Scientist: The target is a No apical meristem-associated C-terminal domain-containing protein from Panicoideae, possibly just one domain: MGNLMAMKAEEVQLKKERWEKDLMIEQRKLDIEERRLQWEQEQKIMFCDTSNMDVNQKAYMLAKRAQFAKAASASVGDTASVGDATSSP

The starting minibinder has 92 residues: MSRKEKILKKLKSLKERIANAPALDSAKKARLLSFVAPLEELLDDVDDDDDDDDDDDDDDEEILEFIEYGTKQISKFIKKHEKAKQLASSAQ

Backbone model:
Amino acid sequence: MGNLMAMKAEEVQLKKERWEKDLMIEQRKLDIEERRLQWEQEQKIMFCDTSNMDVNQKAYMLAKRAQFAKAASASVGDTASVGDATSSP
Amino acid sequence: MSRKEKILKKLKSLKERIANAPALDSAKKARLLSFVAPLEELLDDVDDDDDDDDDDDDDDEEILEFIEYGTKQISKFIKKHEKAKQLASSAQ
């Protein structure tokens, strides 16, 4: 009877640690996938040839490039700073 | 309503949200449910009204707080899945 109490508390602690570890791993996998997808989208935007684009397409691309440059400089503007660019008319 | 009952309702609600999330495939649903099941198991362990663990009252509080924390983390995890799917759609 006495040893069962000590094993139960240890078992609970191991369950908590395993749960947190597994969740951190899954979150990290999603974070890596998000960064990869964002990088792919950034490559398409940053290196897209704009010479054949119309004015609206260029404006969209330039706004997106500005967002990426702002993030890269560690100055973070969230999505709220994008609103004035989307209401052009 | 007791703290246990509040946590149990949250876990039940999470399971429904996972099951009904159209953005999740069956594999993702199963993975997310695999995080809910251990929290339910811990809740059952702590919430035994048996007096074997009567001197572990502080541990019960920590476990209940952990389950509440875990419930919030699973909710954020669901939102991360939705964001990743949105980005995958943009990459196509």

Where do they meet?

Colleague: The binder's second and third helices lie along a helical stretch of the target, where V12, W19, L23, L30 and L37 sit among charged residues. Structures and binding changes here are computed predictions, not laboratory measurements.

Scientist: The first step pairs F35L with L42F in helix 2. F35 rests against target W19, D22, L23 and E26, and L42 against target V12. Is binding predicted to strengthen or weaken?

Colleague: To weaken, with no reliable placement on the target. Leucine may cover too little, or phenylalanine may crowd V12. The starting design stays.

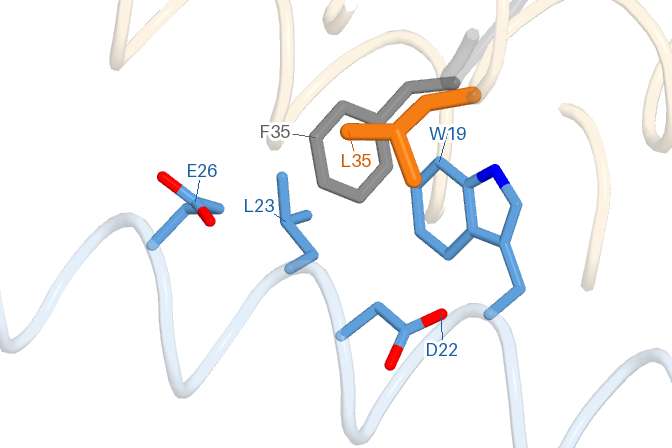
F35L on the earlier pose near target W19, D22, L23 and E26, with the old side chain gray, the new orange and the target blue. Only one of the repeated predictions is pictured each time, with dashes for its possible hydrogen bonds; some don't hold up in repeat predictions, and the text doesn't count them.

Scientist: Describe the predicted affinity change with F35S and G70P. G70, in helix 3, just grazes target W19.

Colleague: Predicted affinity falls, and the pose is uncertain. Serine gives up the ring's broad surface, and proline tends to break helices. Either could be responsible.

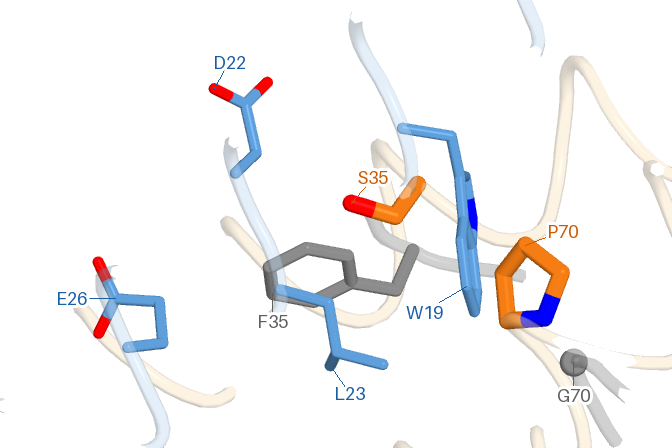
F35S and G70P on the earlier pose, with target W19, D22, L23 and E26.

Scientist: In helix 3, I74 touches target W19 and K80 forms a salt bridge with target D31. Would I74L with K80R hurt binding?

Colleague: No, they are predicted to help, and both carry forward. L74 still meets W19. R80 bridges target D31 and E34 and lies against L30, while binder K83 leaves E34. Arginine's broad charged tip may suit this acidic patch, though leucine could contribute too.

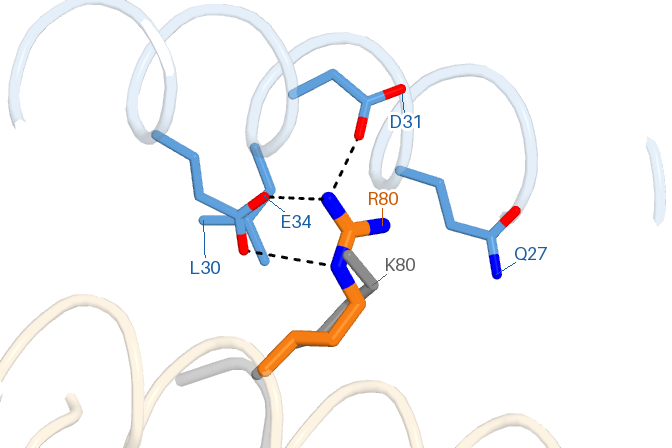
K80R with target Q27, L30, D31 and E34.

Scientist: Y69 brushes target E20, and A84 lightly touches target L30, E34 and L37. Does Y69K with A84S outperform the best design so far?

Colleague: No, it is predicted to underperform badly, with no dependable pose. Even light contacts may favor nonpolar surface, and serine supports a helix less well than alanine.

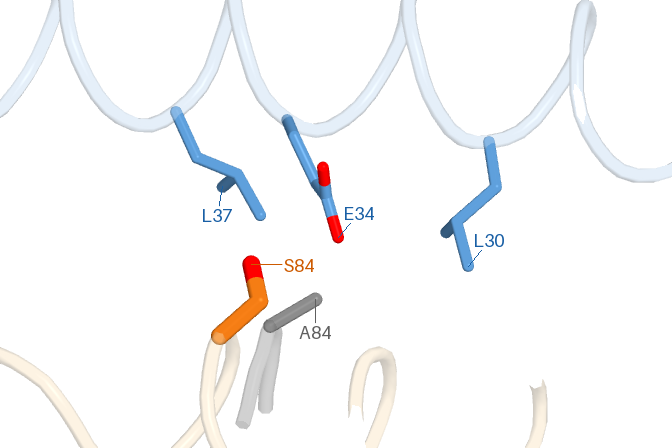
A84S on the earlier pose, with target L30, E34 and L37.

Scientist: K28, in helix 2, forms a salt bridge with target E33, and F35 still covers the W19 patch. Which way does affinity move with K28E and F35L?

Colleague: Sharply downward in the prediction, and the placement is unclear. Glutamate could repel E33, compounding any cost of losing the ring.

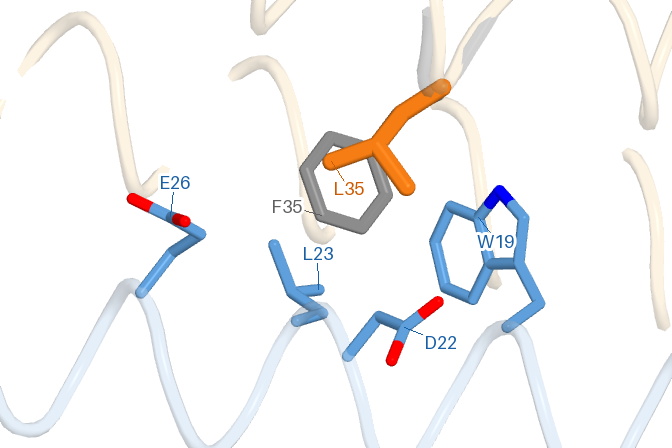
F35L on the earlier pose, with target W19, D22, L23 and E26.

Scientist: K28M with A84V alters that same lysine and the alanine near target L30. Better, worse or tie?

Colleague: Better predicted binding, so both stay. V84 settles against target L30 and E34, plausibly filling space alanine left. M28 only skims target E26, and binder L87 loses target Q38. The bridge to E33 appears dispensable.

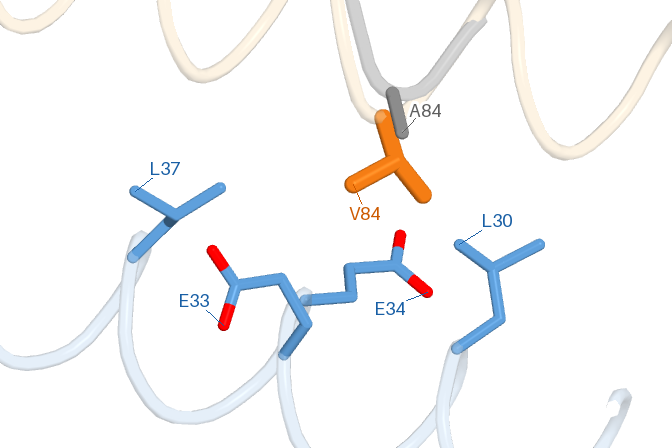
A84V, the old binder overlaid on the new pose, with target L30, E33, E34 and L37.

Scientist: L39 touches target W19, while F66 spans target K16, W19 and E20. Should L39Q with F66Y strengthen or weaken binding?

Colleague: The prediction is much weaker binding, without a trustworthy pose. Both swaps add polar groups around the tryptophan, where burying them may be costly.

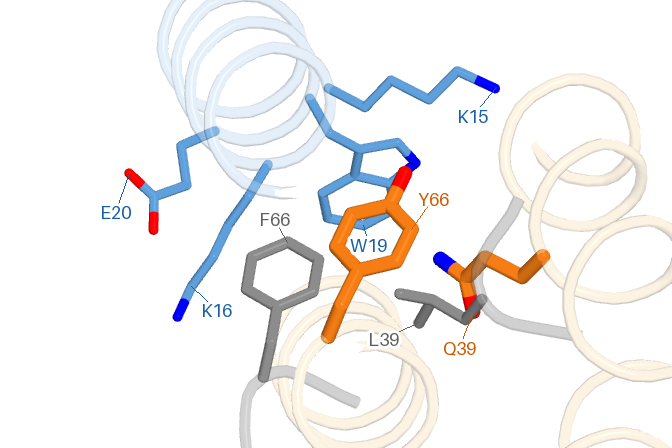
F66Y and L39Q with target K15, K16, W19 and E20.

Scientist: What happens to affinity with R31Y and A88V? R31 makes a salt bridge with target E26, and A88 contacts target L37.

Colleague: Predicted affinity drops. Y31 lies against E26 and hydrogen-bonds to it, while V88 keeps L37. A neutral hydrogen bond may not replace the charge pairing, or branched valine may suit this helix position poorly.

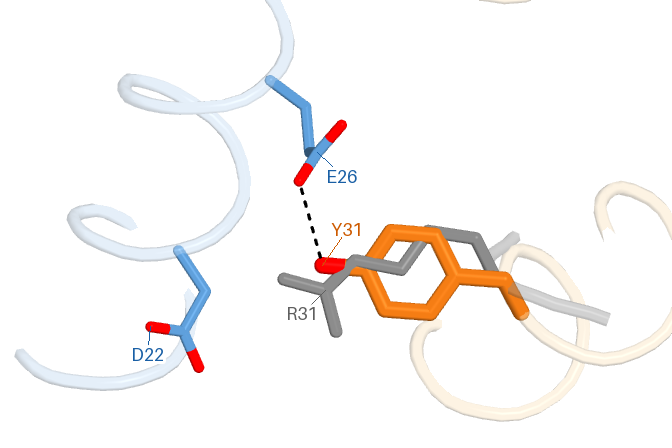
R31Y with target D22 and E26.

Scientist: F77 lies across target E26, Q27 and L30, next to the patch F35 covers. Is there any harm in F35Y with F77M?

Colleague: Yes, predicted binding suffers. Y35 keeps the old contacts and adds a hydrogen bond to target D22's backbone, and M77 also reaches target L23. However, binder V84 loses target L30, and binder R31 nears the like-charged target K29. The contacts don't clearly explain the net loss.

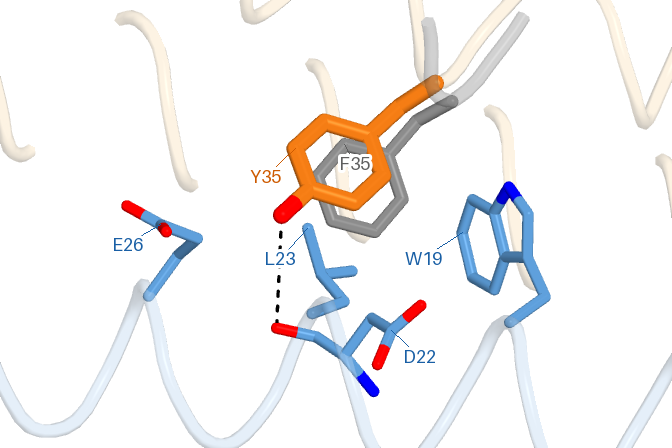
F35Y with target W19, D22, L23 and E26.

Scientist: D45, in helix 2, grazes target K8, and Y69 now rests against target E20. Does D45M with Y69Q beat the best design so far?

Colleague: No, predicted binding is far poorer, and no pose is convincing. Both variants replacing Y69 fare badly, hinting that its ring matters, though each includes another swap.

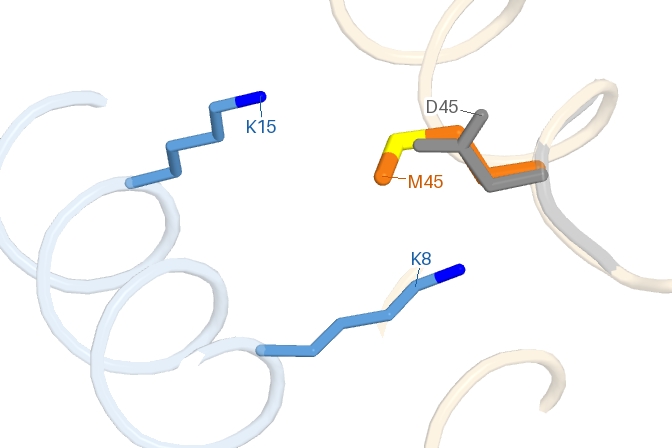
D45M on the earlier pose, with target K8 and K15.

Scientist: L42 meets target V12, and L74 meets target W19. Where does affinity go with L42F and L74A?

Colleague: Steeply down, as modelled, with the binding arrangement unresolved. Alanine probably leaves a gap beside W19, and phenylalanine may again be too bulky.

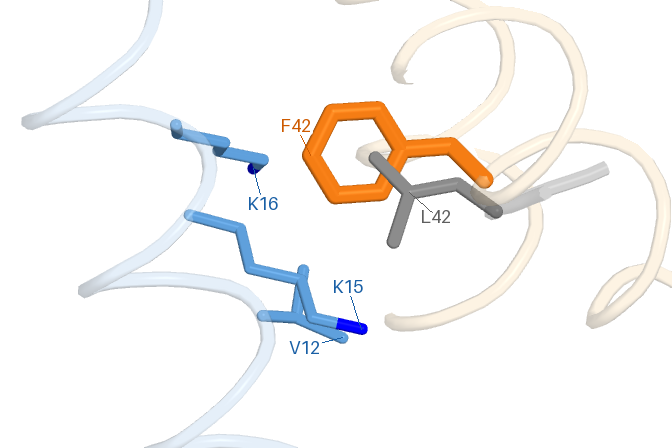
L42F with target V12, K15 and K16.

Scientist: How would you tag F66N with L87V? F66 covers target K16, W19 and E20, and L87 touches target L37.

Colleague: Worse, by prediction. N66 hydrogen-bonds to K16 but leaves W19 and E20, and V87 has no lasting contact. Binder I63 and Y69 also lose target V12 and E20, respectively. The shorter side chains seem to sacrifice too much coverage.

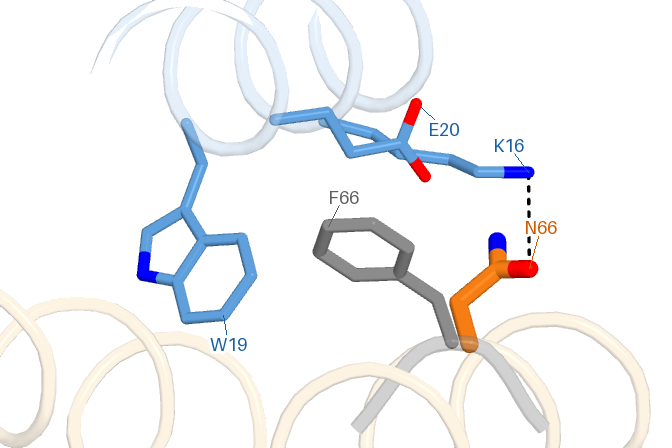
F66N with target K16, W19 and E20.

Scientist: F35H with R80G replaces the ring by target W19 and the arginine bridging target D31 and E34. Stronger or weaker?

Colleague: Predicted to be far weaker. H35 retains only the backbone hydrogen bond to W19, and G80 scarcely reaches target L30. Binder K83 picks up E34, but that apparently cannot offset the surface lost at both patches.

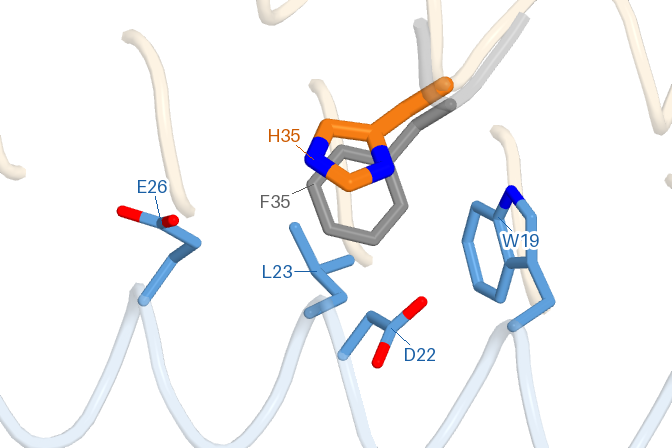
F35H with target W19, D22, L23 and E26.

Scientist: D45 has only its glancing contact with target K8, and D59, in helix 3, has no steady partner. How does affinity respond to D45M with D59L?

Colleague: Predicted affinity rises, and both are kept. M45 lies against target K8, E11 and V12, with a backbone hydrogen bond to K8. L59 meets target K8, A9 and V12. Binder D60 now bridges to K8, while binder L42 and D56 reach target K15 and M5, respectively. A nonpolar cluster around V12 probably extends the interface. D45M's earlier poor showing may therefore reflect Y69Q, or a need for L59.

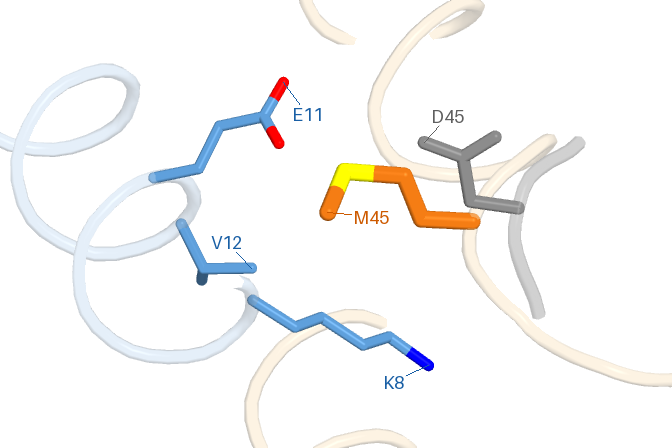
D45M with target K8, E11 and V12.

Scientist: F35 and F66 both flank target W19. Would F35L with F66N damage binding?

Colleague: Yes, the predictions say so. L35 keeps target D22, L23 and the backbone hydrogen bond, but no longer lies against W19 or E26. N66 touches only target K16, and binder E62 loses its bridge there. Uncovering the tryptophan is a likely cost.

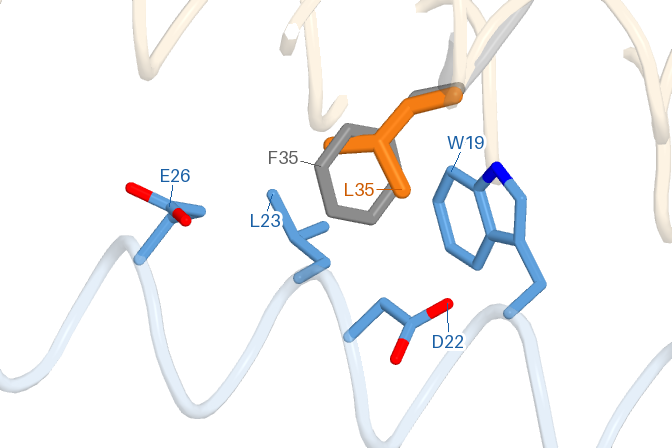
F35L with target W19, D22, L23 and E26.

Scientist: H81 touches target L30, and A91, at the end of helix 3, makes a backbone hydrogen bond to target K44. Does H81Y with A91L outperform the best design so far?

Colleague: It does in the prediction, and both carry forward. Y81 stays on L30, while L91 keeps the hydrogen bond and gains target L37 and Q41. Leucine's reach probably secures this end, though tyrosine's larger ring may also help.

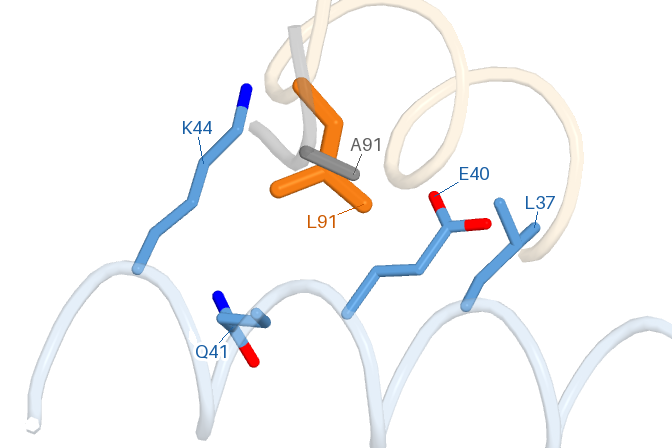
A91L with target L37, E40, Q41 and K44.

Scientist: F77 now spans target L23, E26, Q27 and L30, and Y81 adjoins L30. Which direction does affinity take with F77R and Y81W?

Colleague: Downward, as computed. R77 loses E26 rather than forming a salt bridge, and W81 gains no new partner. Like the F77M variant, this suggests a flat ring suits the space between the target's leucines, although neither isolates position 77.

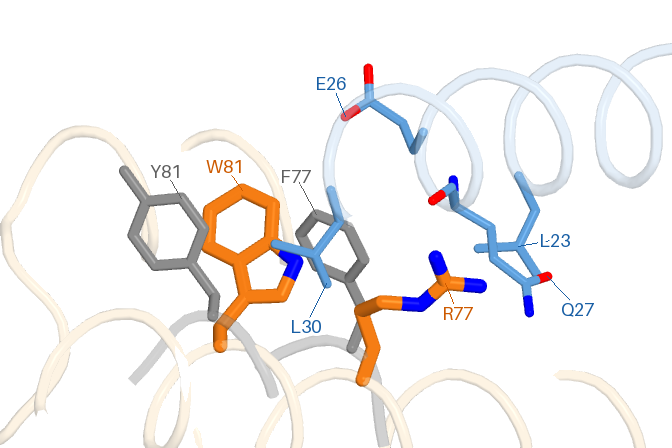
F77R and Y81W with target L23, E26, Q27 and L30.

Scientist: E62 bridges to target K16, and R80 to target D31 and E34. Is E62D with R80Y better, worse or a tie?

Colleague: A predicted tie, so neither is adopted. D62 keeps its bridge. Y80 lies along target L30, D31 and E34 and hydrogen-bonds to the acids, while binder K83 bridges to E34. Reach and hydrogen bonding may substitute for charge at position 80.

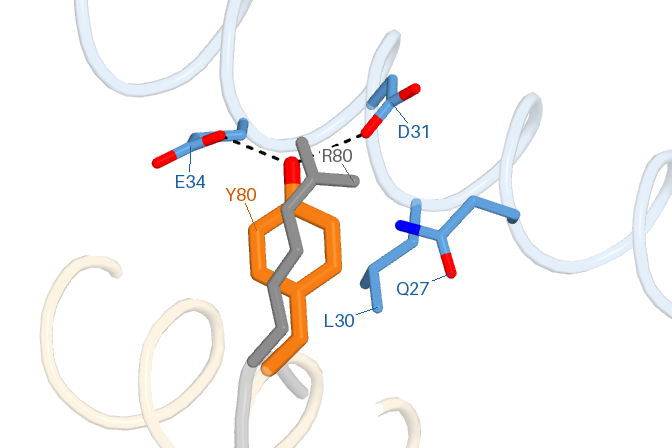
R80Y with target Q27, L30, D31 and E34.

Scientist: Which design is best overall?

Colleague: The one carrying K28M, D45M, D59L, I74L, K80R, H81Y, A84V and A91L. It is predicted to bind far better than the start, with a confidently modelled interface: MSRKEKILKKLKSLKERIANAPALDSAMKARLLSFVAPLEELLDMVDDDDDDDDDDDDLDEEILEFIEYGTKQLSKFIKRYEKVKQLASSLQ

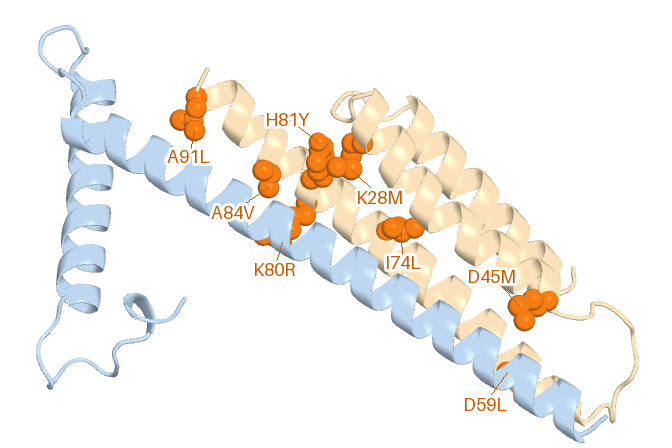
The final complex, target pale blue and binder pale orange, with side chains that differ from the start as orange spheres.

Scientist: What does this target want from a binder?

Colleague: The predictions favor nonpolar coverage all along its helix, though paired swaps leave individual contributions uncertain. At the center, binder F35, L39, F66 and L74 surround target W19, with Y69 against target E20 and F77 between target L23 and L30. At one end, binder L42, M45, L59 and I63 enclose target V12. At the other, binder Y81, V84, L87 and L91 cover target L30 and L37.

Around that strip, they favor complementary polar groups: binder R31 facing target E26, an acid at 62 facing target K16, and arginine or tyrosine at 80 facing target D31 and E34. They disfavor smaller or more polar side chains around W19, replacing the rings at 69 and 77, extra bulk at 42, and proline or glycine substitutions within helix 3.